# Substitutions in a minibinder against Treponema acyl-CoA thioester hydrolase

The target is an acyl-CoA thioester hydrolase from Treponema.

Target sequence: MEKVLLEAEMPFKVEFYDVDTMGVVWHGNYIKYMEAVRCVLLDKIGYGYSEMMKEGFAFPVITINLKYVRSLVFGENAVIKAYLLEYKDRLRIKYEVLNSAGMVATKGETVQIAVDWNTKETQFESPELFVQRVEETIGNKAR

Starting binder sequence: SNNYSDADFAGAPLVEMMYRSMRRVWVYVYQRGNRVMVTYDGKSVFFDTVEESEEYADREFYR

Here is the predicted structure of the unmutated complex.
């Protein structure tokens, strides 16, 4: 198992608008759940999207992977977890969606790279403040 | 190349979905037993094993 540097989680309930005609979550909606828990993780770090914009950076998603193991049904109470794996050169996060029985329903991964807002140039290293905030958060967790 | 077609995977579950920004592509992976269909950009590619499909995806989409 890869070393998990930080984690966040978010409970959610499968809503009527999340499901297809079969009553199960439409596969694309897992991206929405991943984005939501990623915001929870970034807020813990103190470097959410408003801070990114203030510093003049964007973190576009460059890869997404989803693996579907079990369906979620309408009305189910689920949990999505985010695991920070890399931050210095790129933001790499893995995700697990757990169903109401605590079983893995879906696994995800996203990679994001910082881009200068004005020049649109990809940054070879993550912004210095972002790295600092992550390391501070890791240090607080370890204490 | 394989002799499979999309019809051989009718009803097969979607097991994986991938996005790659540099290719501007969404990739869908369907599996029936050990056989795999990978679809992207309006085309389908077929494999006899999961391992072959994973090697193809690494080569094609991790660049």
């Amino acid at each position: 198992m890869e070393k998990v540097l930080l984690e966040a989680e978010m409970p959610f309930k499968v809503e009527f608008y999340d499901v297809d005609t079969m009553g199960v979550v439409w596969h694309g909606n897992y991206i929405k759940y991943m984005e939501a828990v990623r915001c929870v993780l970034l807020d813990k770090i103190g470097y959410g999207y408003s801070e990114m914009m203030k510093e003049g950076f964007a973190f576009p998603v460059i890869t997404i992977n989803l693996k579907y193991v079990r369906s979620l049904v309408f009305g189910e109470n689920a949990v999505i977890k985010a695991y920070l794996l890399e931050y210095k050169d790129r933001l790499r996060i893995k995700y697990e969606v757990l169903n109401s029985a605590g079983m893995v329903a879906t696994k995800g991964e996203t990679v994001q790279i910082a881009v200068d807002w004005n020049t649109k140039e990809t940054q070879f290293e993550s912004p210095e403040l972002f790295v600092q905030r992550v390391e501070e958060t890791i240090g607080n967790k370890a204490r | 190349s394989n002799n499979y077609s999309d019809a051989d995977f009718a009803g097969a579950p979607l097991v994986e979905m991938m996005y790659r920004s540099m290719r501007r592509v969404w990739v869908y992976v369907y599996q029936r037993g050990n056989r795999v269909m990978v679809t992207y950009d309006g085309k389908s590619v077929f494999f006899d094993t999961v391992e072959e499909s994973e090697e193809y995806a690494d080569r094609e989409f991790y660049r």

All structures here are computed models, and every binding outcome is a prediction drawn from them rather than a measurement.

## 1. E16D/Y28H/Y62P

Q: Binder Glu16 hydrogen-bonds to target Asn65 and rests against Lys67. Binder Tyr28 and Tyr62 only graze target His27 and Asn65, respectively. Does E16D/Y28H/Y62P compromise predicted recognition of the target?

A: Yes, severely, and the starting design stays. The model finds no reliable placement for the variant. Aspartate's shorter reach or proline's rigid backbone may be responsible, but the effects cannot be separated.

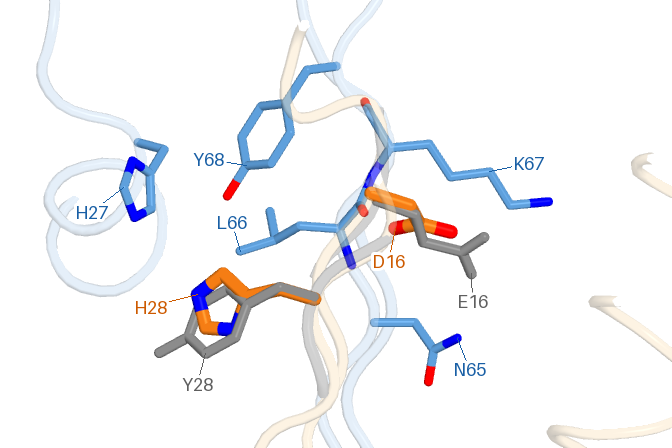
E16D and Y28H near target His27 and Asn65 to Tyr68, overlaid on the earlier pose, with old side chains gray, new ones orange and target residues blue. Each close-up shows one of several predicted models, with close polar atoms joined by dashes; the description keeps to bonds found in a majority of the models.

## 2. Y19L/Y28W

Q: Binder Tyr19, in the first strand, lies against target Ile62 and Ile64 and pairs its backbone with Ile64. Binder Tyr28, in the second, brushes target His27. Is Y19L/Y28W likely to be harmful to binding?

A: Yes, it is predicted to be very harmful and is dropped. No dependable complex emerges. Leucine may cover the two isoleucines less well than a broad ring does, though the bulkier Trp28 could also contribute.

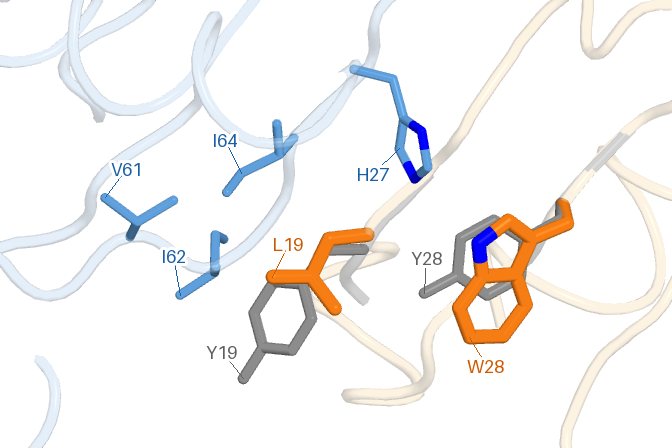
Y19L and Y28W overlaid on the earlier pose, beside target His27, Val61, Ile62 and Ile64.

## 3. E16Q/Y19M/R20S

Q: Binder Glu16 meets target Asn65 and Lys67, and binder Tyr19 covers target Ile62 and Ile64. Binder Arg20 leans on target Thr63 and hydrogen-bonds to Asn65 and the Ile64 backbone. What verdict would you give E16Q/Y19M/R20S?

A: Unfavourable; predicted binding goes down, and the starting design remains. The variant's position on the target is uncertain. Giving up a negative charge, an aromatic ring and a long hydrogen-bond donor together plausibly weakens the strand's grip.

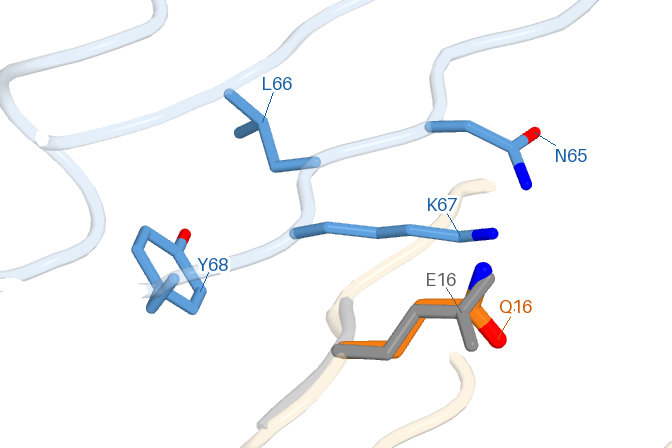
E16Q overlaid on the earlier pose, beside target Asn65, Leu66, Lys67 and Tyr68.

## 4. L14W

Q: Binder Leu14, in the loop before the first strand, nestles against target His27 and Tyr68. Does L14W compromise predicted recognition?

A: Yes, badly, so leucine stays. The model cannot settle on a binding arrangement. This substitution acts alone, suggesting that tryptophan is too large or too rigid to fit beside the two target rings.

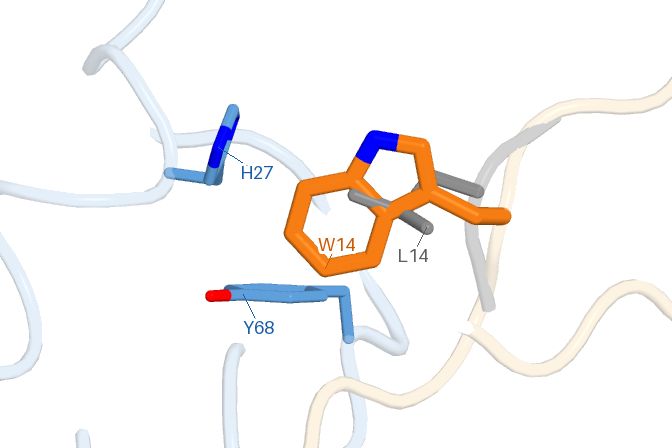
L14W beside target His27 and Tyr68.

## 5. D6E/M18I/D58E

Q: Binder Met18, in the first strand, skims target Ile64 and Asn65. Binder Asp6, in a loop, and Asp58, in the helix, make no lasting target contact. Is D6E/M18I/D58E likely to be harmful to binding?

A: No, it is predicted to be beneficial and becomes the best design so far. The new residues touch the target no more than the old ones. Binder Arg20 gains a hydrogen bond to target Thr63 but loses the one to the Ile64 backbone, while binder Met17 leaves target His27 and binder Trp26 leaves target Ile64.

These shifts do not clearly explain the gain. Isoleucine favours strands and glutamate suits helices better than aspartate, so the binder's own fold may benefit.

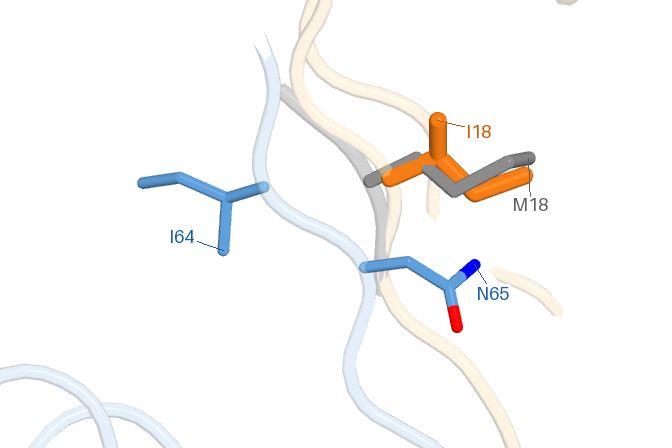
M18I beside target Ile64 and Asn65.

## 6. E16I/R20T/Y62M

Q: Binder Glu16, Arg20 and Tyr62 hydrogen-bond to target Asn65, Thr63 and Asn65, respectively. Glu16 also rests on target Lys67, and Arg20 on Thr63. What verdict would you give E16I/R20T/Y62M?

A: Strongly unfavourable; predicted binding falls sharply, and variant 5 stays. All three hydrogen bonds vanish. Binder Ile16 still touches target Lys67, but Thr20 and Met62 hardly reach the target. Binder Tyr19 loses target Ile62, although binder Met17 regains target His27. The combined loss of polar contacts is a plausible cause.

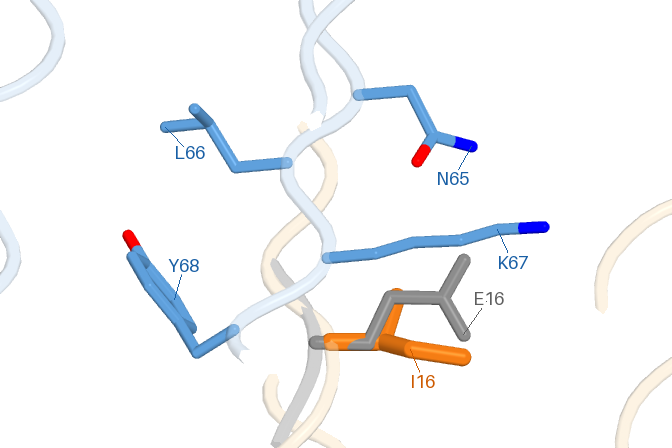
E16I beside target Asn65, Leu66, Lys67 and Tyr68.

## 7. V15Y/E16S/I18P

Q: In the binder's first strand, Val15 pairs its backbone with target Tyr68, Glu16 engages target Asn65 and Lys67, and Ile18 grazes target Ile64 and Asn65. Does V15Y/E16S/I18P compromise predicted recognition?

A: Yes, severely, and it is discarded. No trustworthy placement is found. Proline lacks a backbone NH and tends to disrupt strands, making it a natural suspect, though the other substitutions may share the blame.

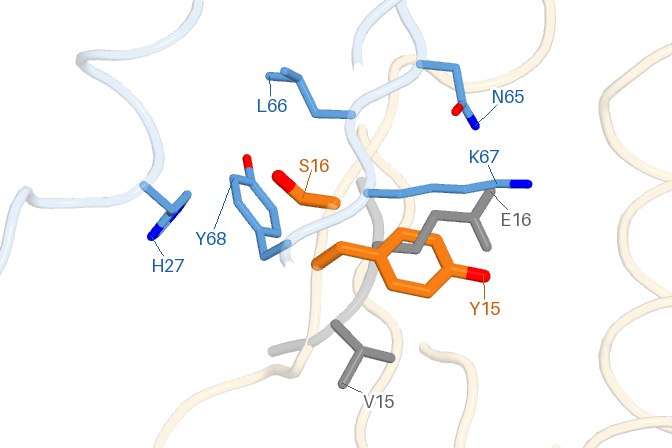
V15Y and E16S overlaid on the earlier pose, near target His27 and Asn65 to Tyr68.

## 8. L14F/R20Y

Q: Binder Leu14 sits against target His27 and Tyr68, while binder Arg20 lies along target Thr63 and hydrogen-bonds to it. Is L14F/R20Y likely to be harmful to binding?

A: Yes, it is predicted to be very harmful, and variant 5 holds. The modelled complex is unreliable. As with L14W, an aromatic ring may fit poorly at binder position 14, but the loss of Arg20 clouds the comparison.

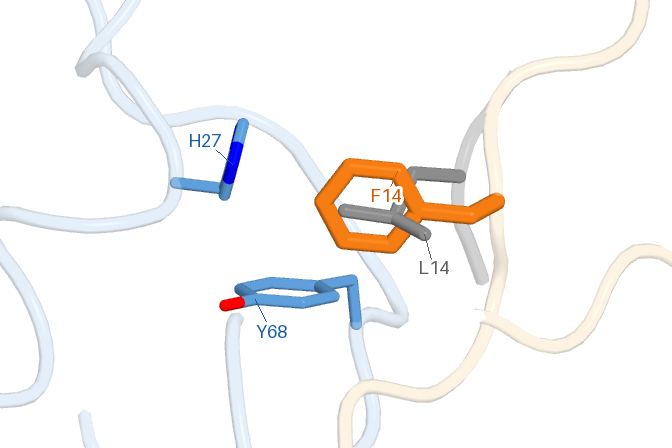
L14F beside target His27 and Tyr68.

## 9. E16R/Y19Q/Y28W

Q: Binder Glu16 contacts target Asn65 and Lys67, binder Tyr19 spans target Ile62, Thr63 and Ile64, and binder Tyr28 brushes target His27. What verdict would you give E16R/Y19Q/Y28W?

A: Strongly unfavourable; predicted binding drops far, and the variant is set aside. It has no well-defined position on the target. Arginine would bring a positive charge near target Lys67, and glutamine would put a polar group on the isoleucines. Either could be costly, as could Trp28.

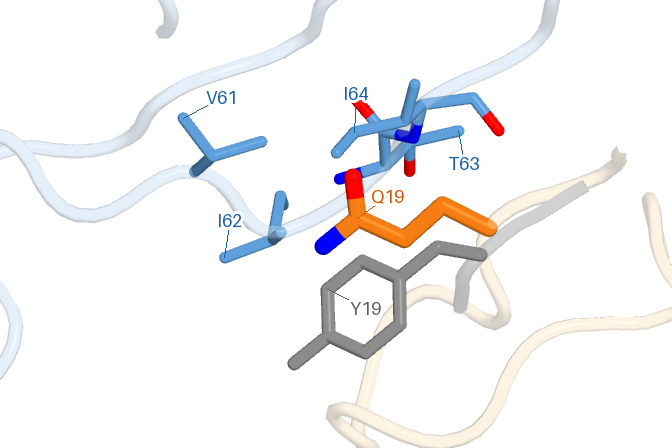
Y19Q overlaid on the earlier pose, beside target Val61, Ile62, Thr63 and Ile64.

## 10. E16Q/Y19N/S21H

Q: Binder Glu16 meets target Asn65 and Lys67, and binder Tyr19 covers target Ile62 to Ile64. Binder Ser21, just past the strand, touches target Ile62 and bonds to its backbone through both main chain and side chain. Does E16Q/Y19N/S21H compromise predicted recognition?

A: Yes, greatly, leaving variant 5 in place. No convincing complex forms in the model. Asparagine probably covers the hydrophobic patch poorly, and histidine may crowd target Ile62, but neither is tested alone.

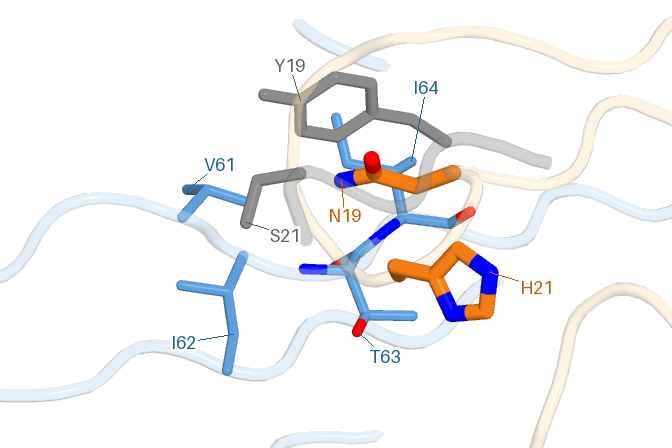
Y19N and S21H overlaid on the earlier pose, beside target Val61, Ile62, Thr63 and Ile64.

## 11. Y62K

Q: Binder Tyr62, in a loop at the chain's end, hydrogen-bonds to target Asn65. Is Y62K likely to be harmful to binding?

A: Yes, in this design it is predicted to be very harmful and is not kept. The model cannot place the variant with confidence. Trading a neutral ring for a flexible, charged chain may unsettle this particular design, but there are no reliable new contacts to show how.

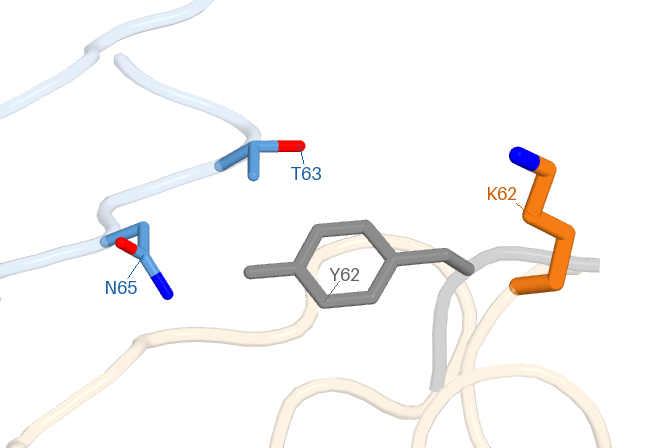
Y62K overlaid on the earlier pose, beside target Thr63 and Asn65.

## 12. S21A/W26I

Q: Binder Ser21 touches target Ile62 and hydrogen-bonds to its backbone. Binder Trp26, in the second strand, rests on target Ile31. What verdict would you give S21A/W26I?

A: Favourable; predicted binding goes up, making this the best design so far. Binder Ala21 gives up the side-chain hydrogen bond but keeps the backbone pairing and the contact with target Ile62. Binder Ile26 has no lasting target contact, and binder Met17 shifts from target Ile31 to Ile64.

A small nonpolar residue may suit Ile62, and removing tryptophan may let Met17 settle against the target strand. Neither substitution can take sole credit.

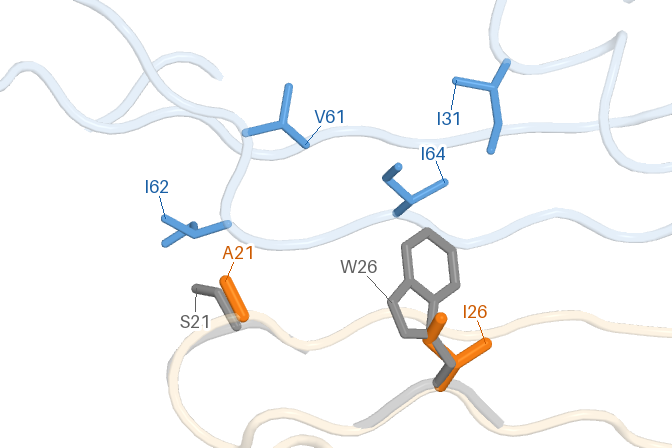
S21A and W26I near target Ile31, Val61, Ile62 and Ile64.

## 13. M22D/E55A/Y62K

Q: Binder Met22, in a loop, and Glu55, in the helix, have no persistent target contact. Binder Tyr62 hydrogen-bonds to target Asn65. Does M22D/E55A/Y62K compromise predicted recognition?

A: Yes, severely, so variant 12 stays. Its placement on the target is doubtful. The result resembles Y62K alone, so it says little about the other two substitutions.

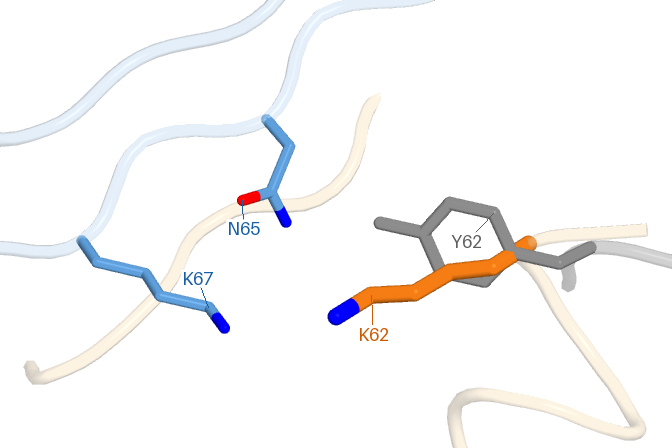
Y62K overlaid on the earlier pose, beside target Asn65 and Lys67.

## 14. R35A/A57L/Y62K

Q: Binder Arg35, in the third strand, and Ala57, in the helix, make no steady contact with the target. Binder Tyr62 still hydrogen-bonds to target Asn65. Is R35A/A57L/Y62K likely to be harmful to binding?

A: No, it is predicted to be beneficial and becomes the best design so far. Binder Ala35 and Leu57 remain off the interface. Binder Lys62 lies near the like-charged target Lys67, and binder Arg20 loses its hydrogen bond to target Thr63.

The contacts do not explain the improvement. Leu57 might strengthen packing within the binder, or removing Arg35 might offset the added charge. The effect of Y62K appears to depend on the surrounding sequence.

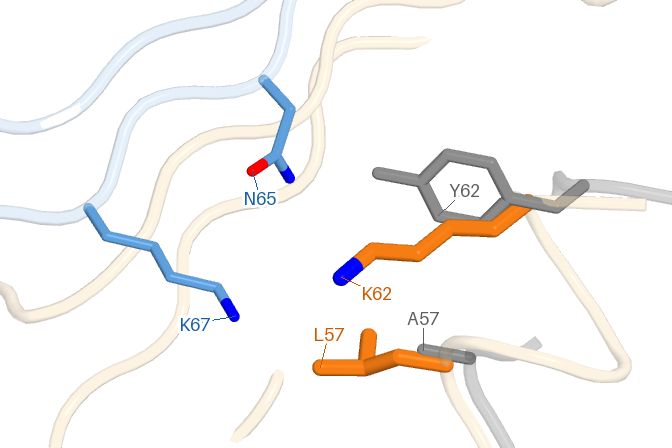
Y62K and A57L, shown with target Asn65 and Lys67.

## 15. N34D/K62Y

Q: Binder Asn34 sits in a loop without lasting target contact, and binder Lys62 is close to target Lys67. What verdict would you give N34D/K62Y?

A: Neutral; predicted binding is about flat, and variant 14 is retained. Binder Asp34 stays off the interface, while binder Tyr62 rests on target Asn65. Binder Arg20 gains a hydrogen bond to Asn65 as Glu16 loses its own, and binder Met17 regains target Ile31. These changes may cancel, and removing the like-charge pairing brings no evident benefit in this combination.

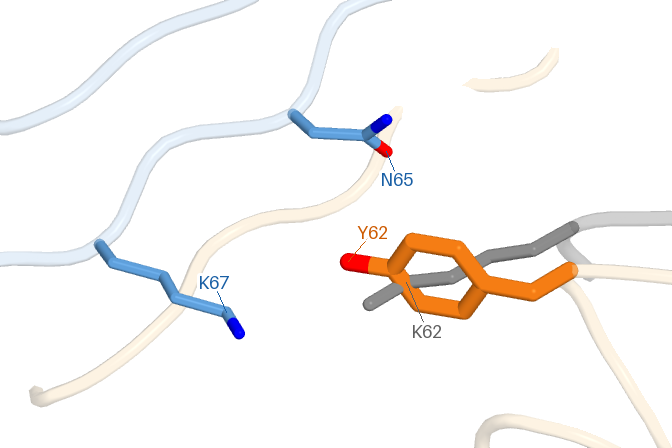
K62Y beside target Asn65 and Lys67.

## 16. M22D

Q: Binder Met22, in the loop after the first strand, makes no steady target contact. Does M22D compromise predicted recognition?

A: No, predicted recognition improves, and the substitution is kept. Binder Asp22 also stays clear of the target, but binder Met17 gains a hydrogen bond from its backbone to target Asn65. The benefit is probably indirect: aspartate often suits turns and may steady the neighbouring strand.

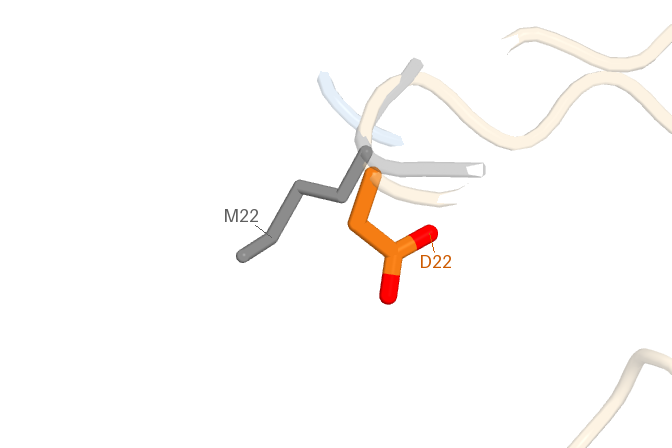
M22D, with no target residue close enough to be drawn.

## The final design

Variant 16 is the best overall, with a confidently modelled interface and far better predicted binding than the start. It carries D6E/M18I/S21A/M22D/W26I/R35A/A57L/D58E/Y62K.

Final binder sequence: SNNYSEADFAGAPLVEMIYRADRRVIVYVYQRGNAVMVTYDGKSVFFDTVEESEEYLEREFKR

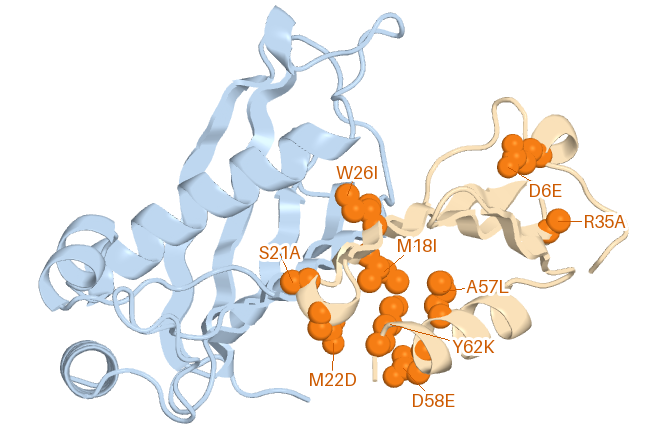
The final complex, with the target pale blue, the binder pale orange and side chains that differ from the start as orange spheres.

## What this target wants from a binder

The predictions favour a binder strand paired along target Ile62 to Tyr68. Binder Val15, Met17, Tyr19 and Ala21 make backbone hydrogen bonds with target Tyr68, Leu66, Ile64 and Ile62, respectively.

The favoured nonpolar side chains are binder Leu14 against target His27 and Tyr68, Met17 against target Ile64, Leu66 and Tyr68, and an aromatic Tyr19 across target Ile62 to Ile64. A small residue at binder position 21 suits target Ile62. Among polar residues, the models favour binder Glu16 by target Asn65 and Lys67, and a long Arg20 along target Thr63. Positions 16, 19 and 20 are only ever replaced in combinations, so their individual importance is inferred.

Away from the interface, the predictions favour Asp22 and, more tentatively, residues suited to the binder's own strands and helix. Binder position 62 accepts tyrosine or lysine, depending on context. They argue against aromatic bulk at binder position 14, proline in the pairing strand, polar replacements for Tyr19, and stripping several polar contacts at once.